# Side-chain preferences of a nanobody modelled against a DUF1508 protein

The target was a DUF1508 domain-containing protein from Stappiaceae, and the sequence used may represent a single domain of it. The site combined one face of a helix, where alanines lay among charged residues, with an adjacent strand.

Target sequence: MKTTWKRTSPDRDNDGTATTNALPGISARVYLENGGRHWYWFVNGKAAISRGQEDTKDGAKAAVEAEFERIAAER

Starting nanobody (VHH) sequence: QVQLVESGGSLVQPGGSLRLSCAASGRYLRAYAIGWFRQAPGKEREFVAAILLVTGSKNYADSAKGRFTLSRDNTKNTVYLQMNSLKPDDTAVYYCAASRIGFVELSESDVNYWGQGTQVTVSS

Co-folded model of the target and the binder:
Amino acid sequence: MKTTWKRTSPDRDNDGTATTNALPGISARVYLENGGRHWYWFVNGKAAISRGQEDTKDGAKAAVEAEFERIAAER
Amino acid sequence: QVQLVESGGSLVQPGGSLRLSCAASGRYLRAYAIGWFRQAPGKEREFVAAILLVTGSKNYADSAKGRFTLSRDNTKNTVYLQMNSLKPDDTAVYYCAASRIGFVELSESDVNYWGQGTQVTVSS
Repeated sequence: MKTTWKRTSPDRDNDGTATTNALPGISARVYLENGGRHWYWFVNGKAAISRGQEDTKDGAKAAVEAEFERIAAER
Repeated sequence: QVQLVESGGSLVQPGGSLRLSCAASGRYLRAYAIGWFRQAPGKEREFVAAILLVTGSKNYADSAKGRFTLSRDNTKNTVYLQMNSLKPDDTAVYYCAASRIGFVELSESDVNYWGQGTQVTVSS
């Protein structure tokens, strides 16, 4: 499965979005809490699917990628 | 498609310690938060603690902070709850739970899979 990450806003490195061709209509976002230390992550389709928080950007991205793999396996 | 088996529940004296284990099996376990709820007699089942397997991130209910420690062994897909300074109010059936909600204090409705439960009794 290939996950495509890109900045949600081109001038910020603390907000990213992800998609994969394997899961049409599924997208994810990670971002750093304003004024905080936690990275939030969200996976959405037609409605919200899952969410969480991590201490690092890499942790939030890993959670998103694990969730993409789970969704693909359950289809 | 996820199965959870708890063990380690026992009778213990006040002030004692006990370690519960939850052995998880299934595919793509890394995407789940695995943790513990408990249900005392006559009470609703309440969240205790959970860990997201892919990252090791942990969340604790206020009642567990300072006394209970969650850990994991990913080579065995096993999550442990170390309970110290046990009090009679900790008497309950402890349930392992798995959820796709990945790091927030979980509610009962967030849980996708339940274990069978293990009895913990704190009494002199």

Residues are numbered sequentially along each chain, without an antibody numbering scheme, and every swap was made in the binder. All structures and outcomes were computed, and none was confirmed by experiment.

In the starting design, which served as the first running best, CDR1 lay along the target helix from Ala66 to Glu74. CDR2 covered the helix from Gly59 to Ala66 and hydrogen-bonded to target Glu54, while CDR3 met the strand backbone at Arg51 and the helix at Arg70.

## 1. Tyr32Trp+Arg100Tyr

The first round, Tyr32Trp+Arg100Tyr, was predicted to weaken binding. In CDR1, Tyr32 had rested against target Arg70 and hydrogen-bonded to Glu74, while Arg100 in CDR3 had placed its positive charge against the same arginine. The swaps removed both the bonding hydroxyl and the like-charge pairing, but the variant could not be placed reliably, and their effects could not be separated. The starting design was retained.

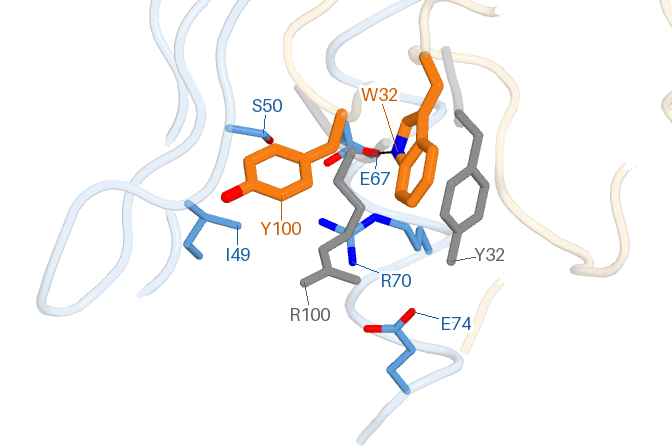
Arg100Tyr and Tyr32Trp near target Ser50, Arg70 and Glu74, with old side chains in gray, new ones in orange and target residues in blue. In every panel, a dashed line is a polar contact in that particular model; only those that persist from model to model count as bonds in the text.

## 2. Thr55Glu

With Thr55Glu, the modelled interface deteriorated, and the swap was dropped. This CDR2 threonine had hydrogen-bonded to target Glu54 and lain against both that residue and Gly59. No dependable arrangement emerged for the variant, but a carboxylate here would plausibly repel Glu54 while giving up the hydroxyl that bonded to it.

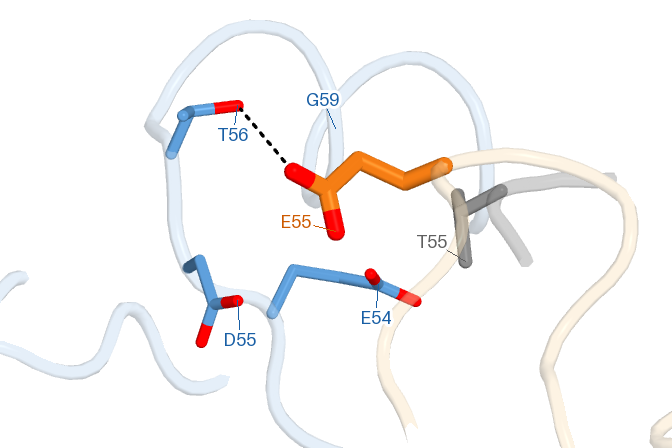
Thr55Glu beside target Glu54, Asp55, Thr56 and Gly59.

## 3. Thr55Arg+Gly102Ser

Thr55Arg+Gly102Ser made the nanobody less likely to bind, by the model, and was not kept. Thr55 had bonded to target Glu54, and Gly102 in CDR3 had formed a main-chain hydrogen bond with the backbone of target Arg51. Although arginine offered a charge complementary to Glu54, the variant's position was uncertain. Either the loss of the compact threonine or the addition of a side chain at 102 could have been responsible.

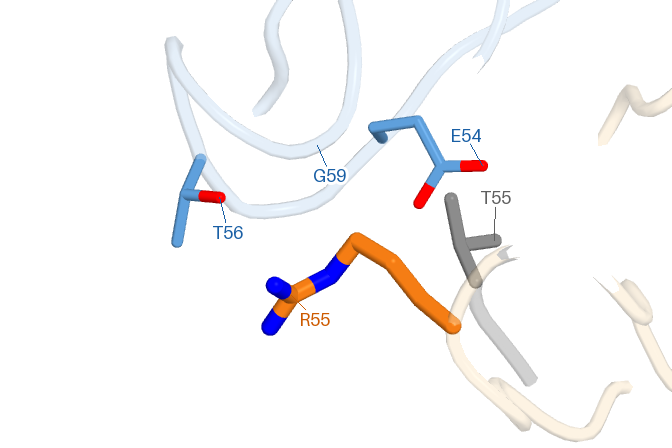
Thr55Arg with target Glu54, Thr56 and Gly59.

## 4. Val54Lys

Predicted binding was weaker after Val54Lys, so the starting design remained the running best. Val54 in CDR2 had sat on a patch formed by target Ala62, Ala63 and Ala66. The lysine's contacts could not be established, but a surface of methyl groups probably suited a short hydrophobic residue better than a long, charged one.

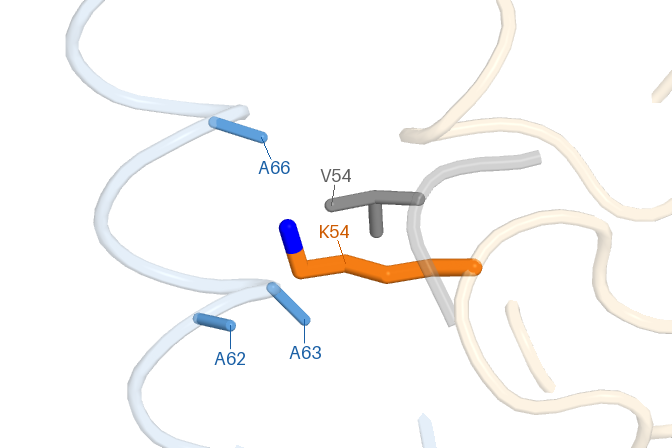
Val54Lys at target Ala62, Ala63 and Ala66.

## 5. Ala31Gly+Phe103Gly

The modelled interface improved with Ala31Gly+Phe103Gly, which became the running best. Ala31 in CDR1 had pressed against target Ala66 and Arg70, whereas glycine only grazed these residues and Glu67. In CDR3, Phe103 had made marginal contact with target Arg51, Gly52 and Gln53, and its replacement just reached Gln53. Elsewhere, binder Tyr28 gained contact with target Ala66. Trimming the side chains may have let the loops settle more comfortably, although neither swap could be credited alone.

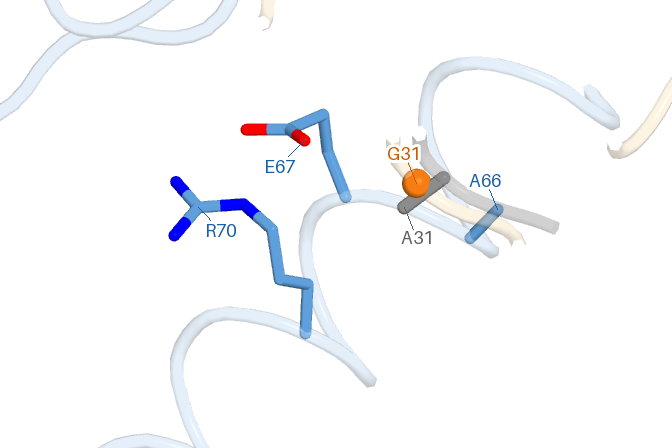
Ala31Gly opposite target Ala66, Glu67 and Arg70.

## 6. Gly31Lys+Val54Tyr

Gly31Lys+Val54Tyr was predicted to weaken binding greatly and was discarded. Gly31 had skimmed target Ala66, Glu67 and Arg70, and Val54 had rested on target Ala63 and Ala66. The variant had no trustworthy placement. Both swaps added bulk facing the helix, so crowding at either position was a reasonable explanation.

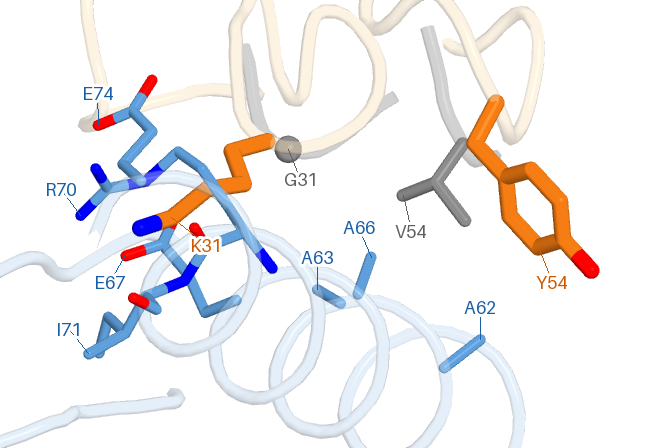
Val54Tyr and Gly31Lys, overlaid on the earlier design's pose, near target Ala62, Ala63, Ala66, Glu67 and Arg70.

## 7. Tyr28Phe+Tyr32Arg

After Tyr28Phe+Tyr32Arg, the design was far less likely to bind, by the model, and both CDR1 tyrosines were retained. Tyr28 had lain across target Ala66, Glu69 and Arg70, hydrogen-bonding to Glu69, while Tyr32 had engaged target Arg70 and Glu74. The new contacts were unresolved. Phenylalanine lacked the hydroxyl, and arginine replaced a ring with a positive charge near Arg70; either change might have contributed.

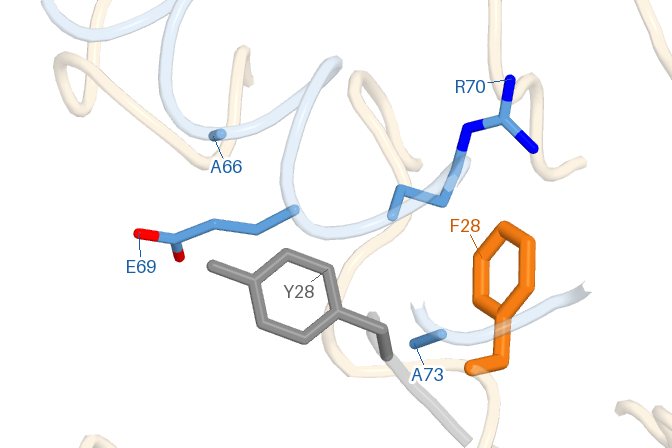
Tyr28Phe, superimposed on the earlier design's pose, with target Ala66, Glu69, Arg70 and Ala73.

## 8. Tyr32Trp

On its own, Tyr32Trp caused the modelled interface to deteriorate sharply, and it was rejected. Tyrosine had combined ring contact on target Arg70 with a hydrogen bond to Glu74, whereas the tryptophan variant found no convincing position. Aromatic character alone thus appeared insufficient, perhaps because indole is wider and holds its hydrogen-bond donor in a different place. This swap may also have contributed to the result of round 1.

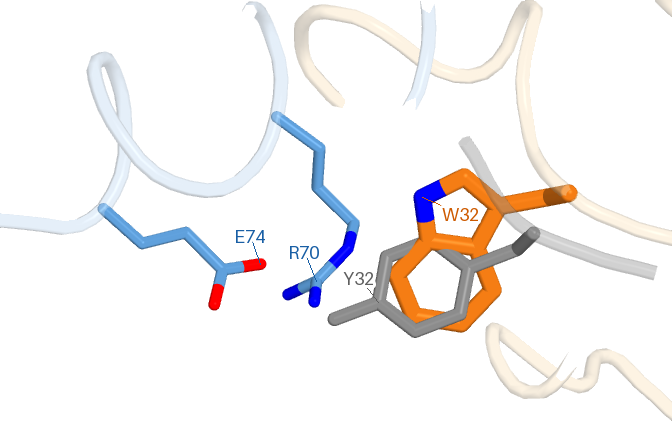
Tyr32Trp next to target Arg70 and Glu74.

## 9. Tyr28Thr

Tyr28Thr left predicted binding much weaker and the running best unchanged. The tyrosine had spanned target Ala66, Glu69 and Arg70 and bonded to Glu69. Threonine also carries a hydroxyl, but it was probably too short to cover this stretch of helix, although the variant's geometry was too uncertain to show this.

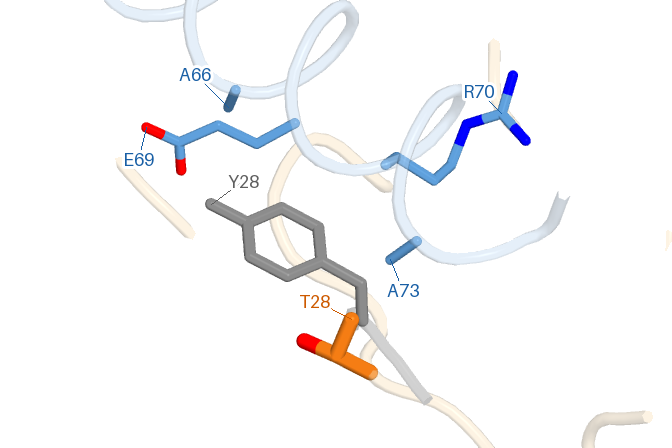
Tyr28Thr, laid onto the earlier design's pose, beside target Ala66, Glu69, Arg70 and Ala73.

## 10. Leu52Phe

Leu52Phe was predicted to strengthen binding substantially and was carried forward. This CDR2 leucine had only brushed target Trp41, Glu54 and Ala63. Phenylalanine made full contact with Trp41 and Ala63, and binder Arg27 also came to rest against target Ala73. The larger, flat ring seemed to fill a hydrophobic space between strand and helix that leucine had left partly empty.

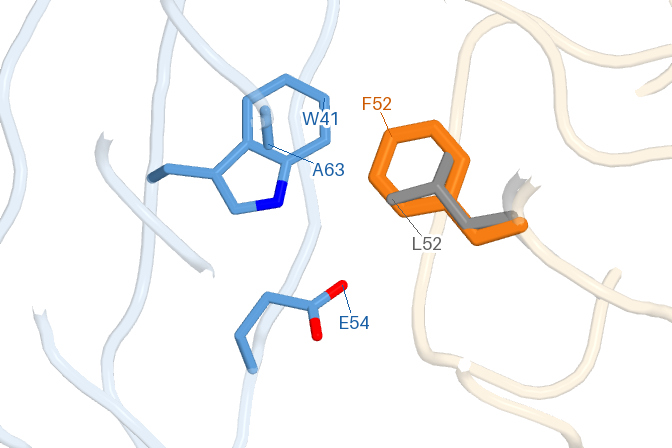
Leu52Phe among target Trp41, Glu54 and Ala63.

## 11. Gly102His

With Gly102His, the nanobody became much less likely to bind, by the model, so glycine stayed. In the running best, Gly102 formed backbone hydrogen bonds with both Arg51 and Gln53 of the target strand. Such pairing requires the main chains to approach closely. The variant could not be positioned with confidence, possibly because histidine obstructed that approach or disfavored the necessary loop conformation.

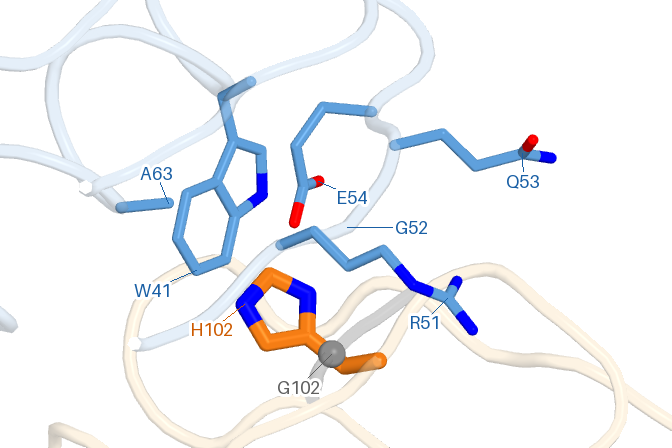
Gly102His near target Trp41, Arg51, Gly52 and Gln53.

## 12. Arg30Glu

Predicted binding was essentially unchanged by Arg30Glu, and the swap was not adopted. Arg30 in CDR1 had formed a salt bridge with target Glu69 in the starting design, but by this stage it made only glancing contact with Ala66. Glutamate did the same. Tolerance of a charge reversal suggested that the position now contributed little.

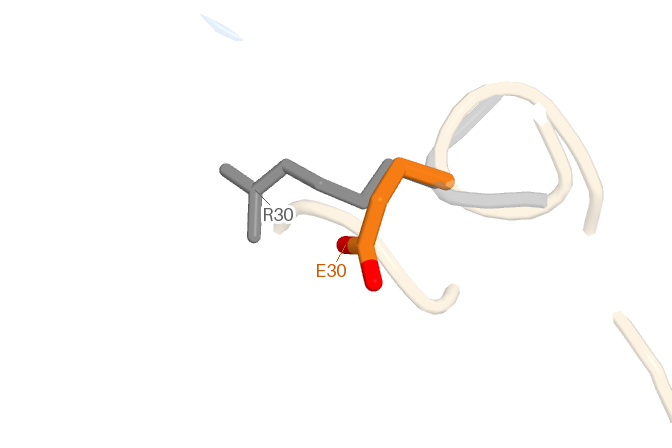
Arg30Glu, with no target residue close enough to be drawn.

## 13. Ser57Arg+Arg100Tyr

Ser57Arg+Arg100Tyr gave stronger predicted binding and became the running best. In CDR2, Ser57 had hydrogen-bonded to target Glu54; arginine instead lay along Glu54 and reached Asp55 to form a salt bridge. Tyr100 preserved the contact with target Arg70, removed the like charge beside it and added contact with Ser50. Both changes made electrostatic sense, but their individual contributions were not isolated. Arg100Tyr had also appeared in round 1, which showed that a swap from an unfavorable pair could still belong to a favorable one.

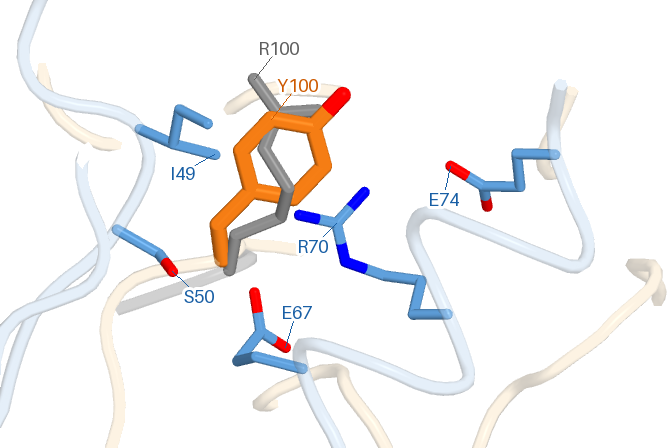
Arg100Tyr with target Ile49, Ser50, Glu67, Arg70 and Glu74.

## 14. Gly31Glu

The modelled interface deteriorated severely with Gly31Glu, which was set aside. Glycine had lain just within reach of target Ala66, Glu67 and Arg70, and no reliable complex was obtained with glutamate. Any attraction to Arg70 was presumably outweighed by crowding against the helix or repulsion from Glu67.

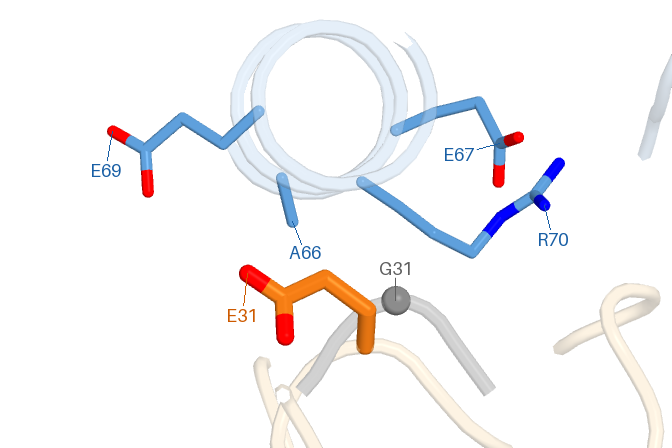
Gly31Glu facing target Ala66, Glu67, Glu69 and Arg70.

## 15. Gly31Asn+Gly102Asp

For Gly31Asn+Gly102Asp, predicted binding was far weaker, and neither swap was kept. Gly31 had bordered the target helix, while Gly102 had paired with the backbone of target Arg51 and Gln53. The variant's contacts remained undefined. The result agreed with the single swaps in rounds 11 and 14, which suggested limited room at both positions, but it did not reveal which mattered more.

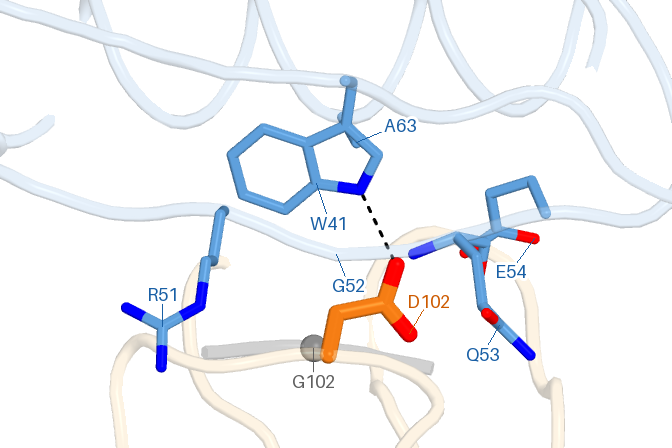
Gly102Asp alongside target Trp41, Arg51, Gly52, Gln53 and Glu54.

## 16. Gly31Ala+Phe52Arg

Gly31Ala+Phe52Arg was predicted to weaken binding considerably, and the running best stood. Alanine regained the contacts with target Ala66 and Arg70 that glycine had scarcely made. Arg52 still lay against target Trp41 but lost phenylalanine's contact with Ala63.

Other CDR1 contacts also changed. Binder Tyr28 exchanged target Ala66 for Ala73, and binder Arg30 recovered its salt bridge with Glu69. Binder Arg27 lost a hydrogen bond to the backbone of target Ala73, and binder Tyr32 no longer packed against Glu74. The restored methyl group may have displaced the loop, while arginine brought charge into a hydrophobic space; the cost could not be divided between them.

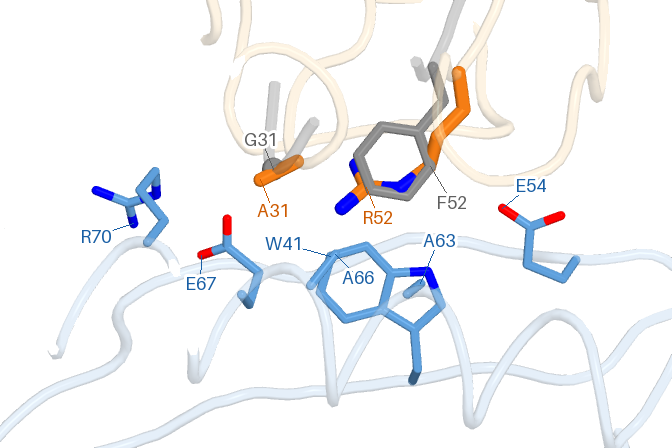
Phe52Arg and Gly31Ala near target Trp41, Ala63, Ala66 and Arg70.

## 17. Tyr100Lys+Gly102Pro

By the model, Tyr100Lys+Gly102Pro made the design far less likely to bind, and it was not carried forward. Tyr100 had contacted target Ser50 and Arg70, and Gly102 had bonded to the strand backbone. With no credible placement for the variant, the explanation rested on chemistry. Lysine returned a positive charge to the vicinity of Arg70, whereas proline constrained the main chain and removed its amide hydrogen. Either could have disrupted CDR3's contacts.

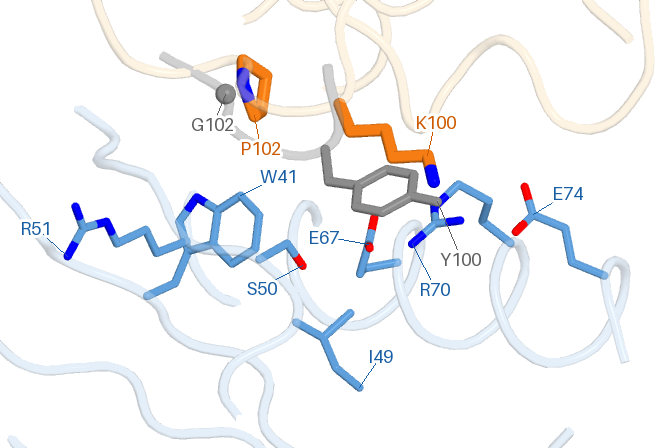
Tyr100Lys and Gly102Pro with target Trp41, Ser50, Arg51 and Arg70.

## 18. Tyr28His+Phe52Asp

Tyr28His+Phe52Asp brought a large deterioration of the modelled interface and was rejected. Tyr28 had covered target Ala66, Glu69 and Arg70, and Phe52 had bridged target Trp41 and Ala63. Neither replacement could be located reliably. Histidine offered a smaller, more polar ring, and aspartate seemed poorly suited to a nonpolar site, but neither was tested alone.

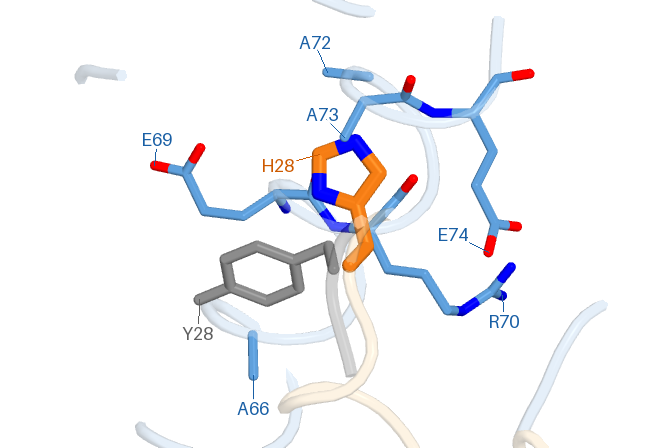
Tyr28His, overlaid on the earlier design's pose, near target Ala66, Glu69, Arg70 and Ala73.

## The final design

The best design overall was that of round 13, carrying Ala31Gly+Leu52Phe+Ser57Arg+Arg100Tyr+Phe103Gly. Its predicted binding was much stronger than that of the starting nanobody, and its interface was modelled with confidence.

Final sequence: QVQLVESGGSLVQPGGSLRLSCAASGRYLRGYAIGWFRQAPGKEREFVAAIFLVTGRKNYADSAKGRFTLSRDNTKNTVYLQMNSLKPDDTAVYYCAASYIGGVELSESDVNYWGQGTQVTVSS

Several unedited binder residues also took part. Gln1 in the framework contacted target Glu74, Ile101 and Val104 lay against target Arg51 and Gln53 respectively, and Asp110 formed a salt bridge with target Arg51.

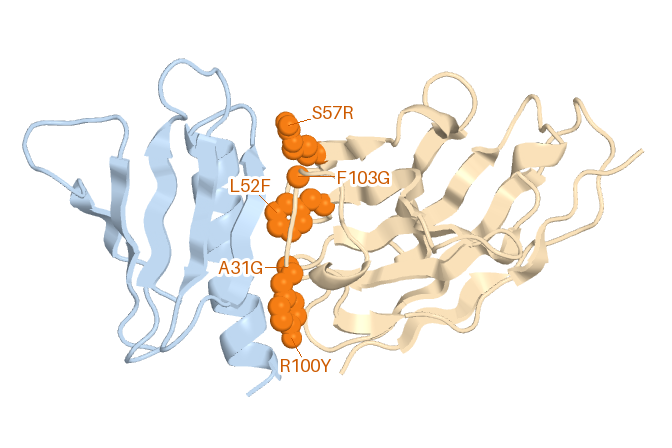
The final complex, with the target in pale blue, the binder in pale orange and the side chains that differ from the start as orange spheres.

## What the target wants from a binder

Along the helix, the predictions favored tyrosine at binder positions 28 and 32, both contacting target Arg70 and the latter bonding to Glu74. In CDR2 they favored a compact hydrophobic residue at 54 over the target's alanines, threonine at 55 bonding to target Glu54, and phenylalanine at 52 against target Trp41 and Ala63. That phenylalanine was the only gain traced to a single swap.

Glycine was preferred at binder position 31, facing the helix, and at 102, where the backbones paired. Arginine at 57, reaching target Asp55, and tyrosine at 100, beside target Arg70, were supported as a pair, and glycine at 103 only together with glycine at 31. Position 30 tolerated either charge.

The predictions argued against adding bulk at 31 or 102, shortening the side chain at 28, enlarging the ring at 32, or placing lysine at 54 or glutamate at 55. Less directly, through paired swaps, they also disfavored charge at 52 and positive charge at 100.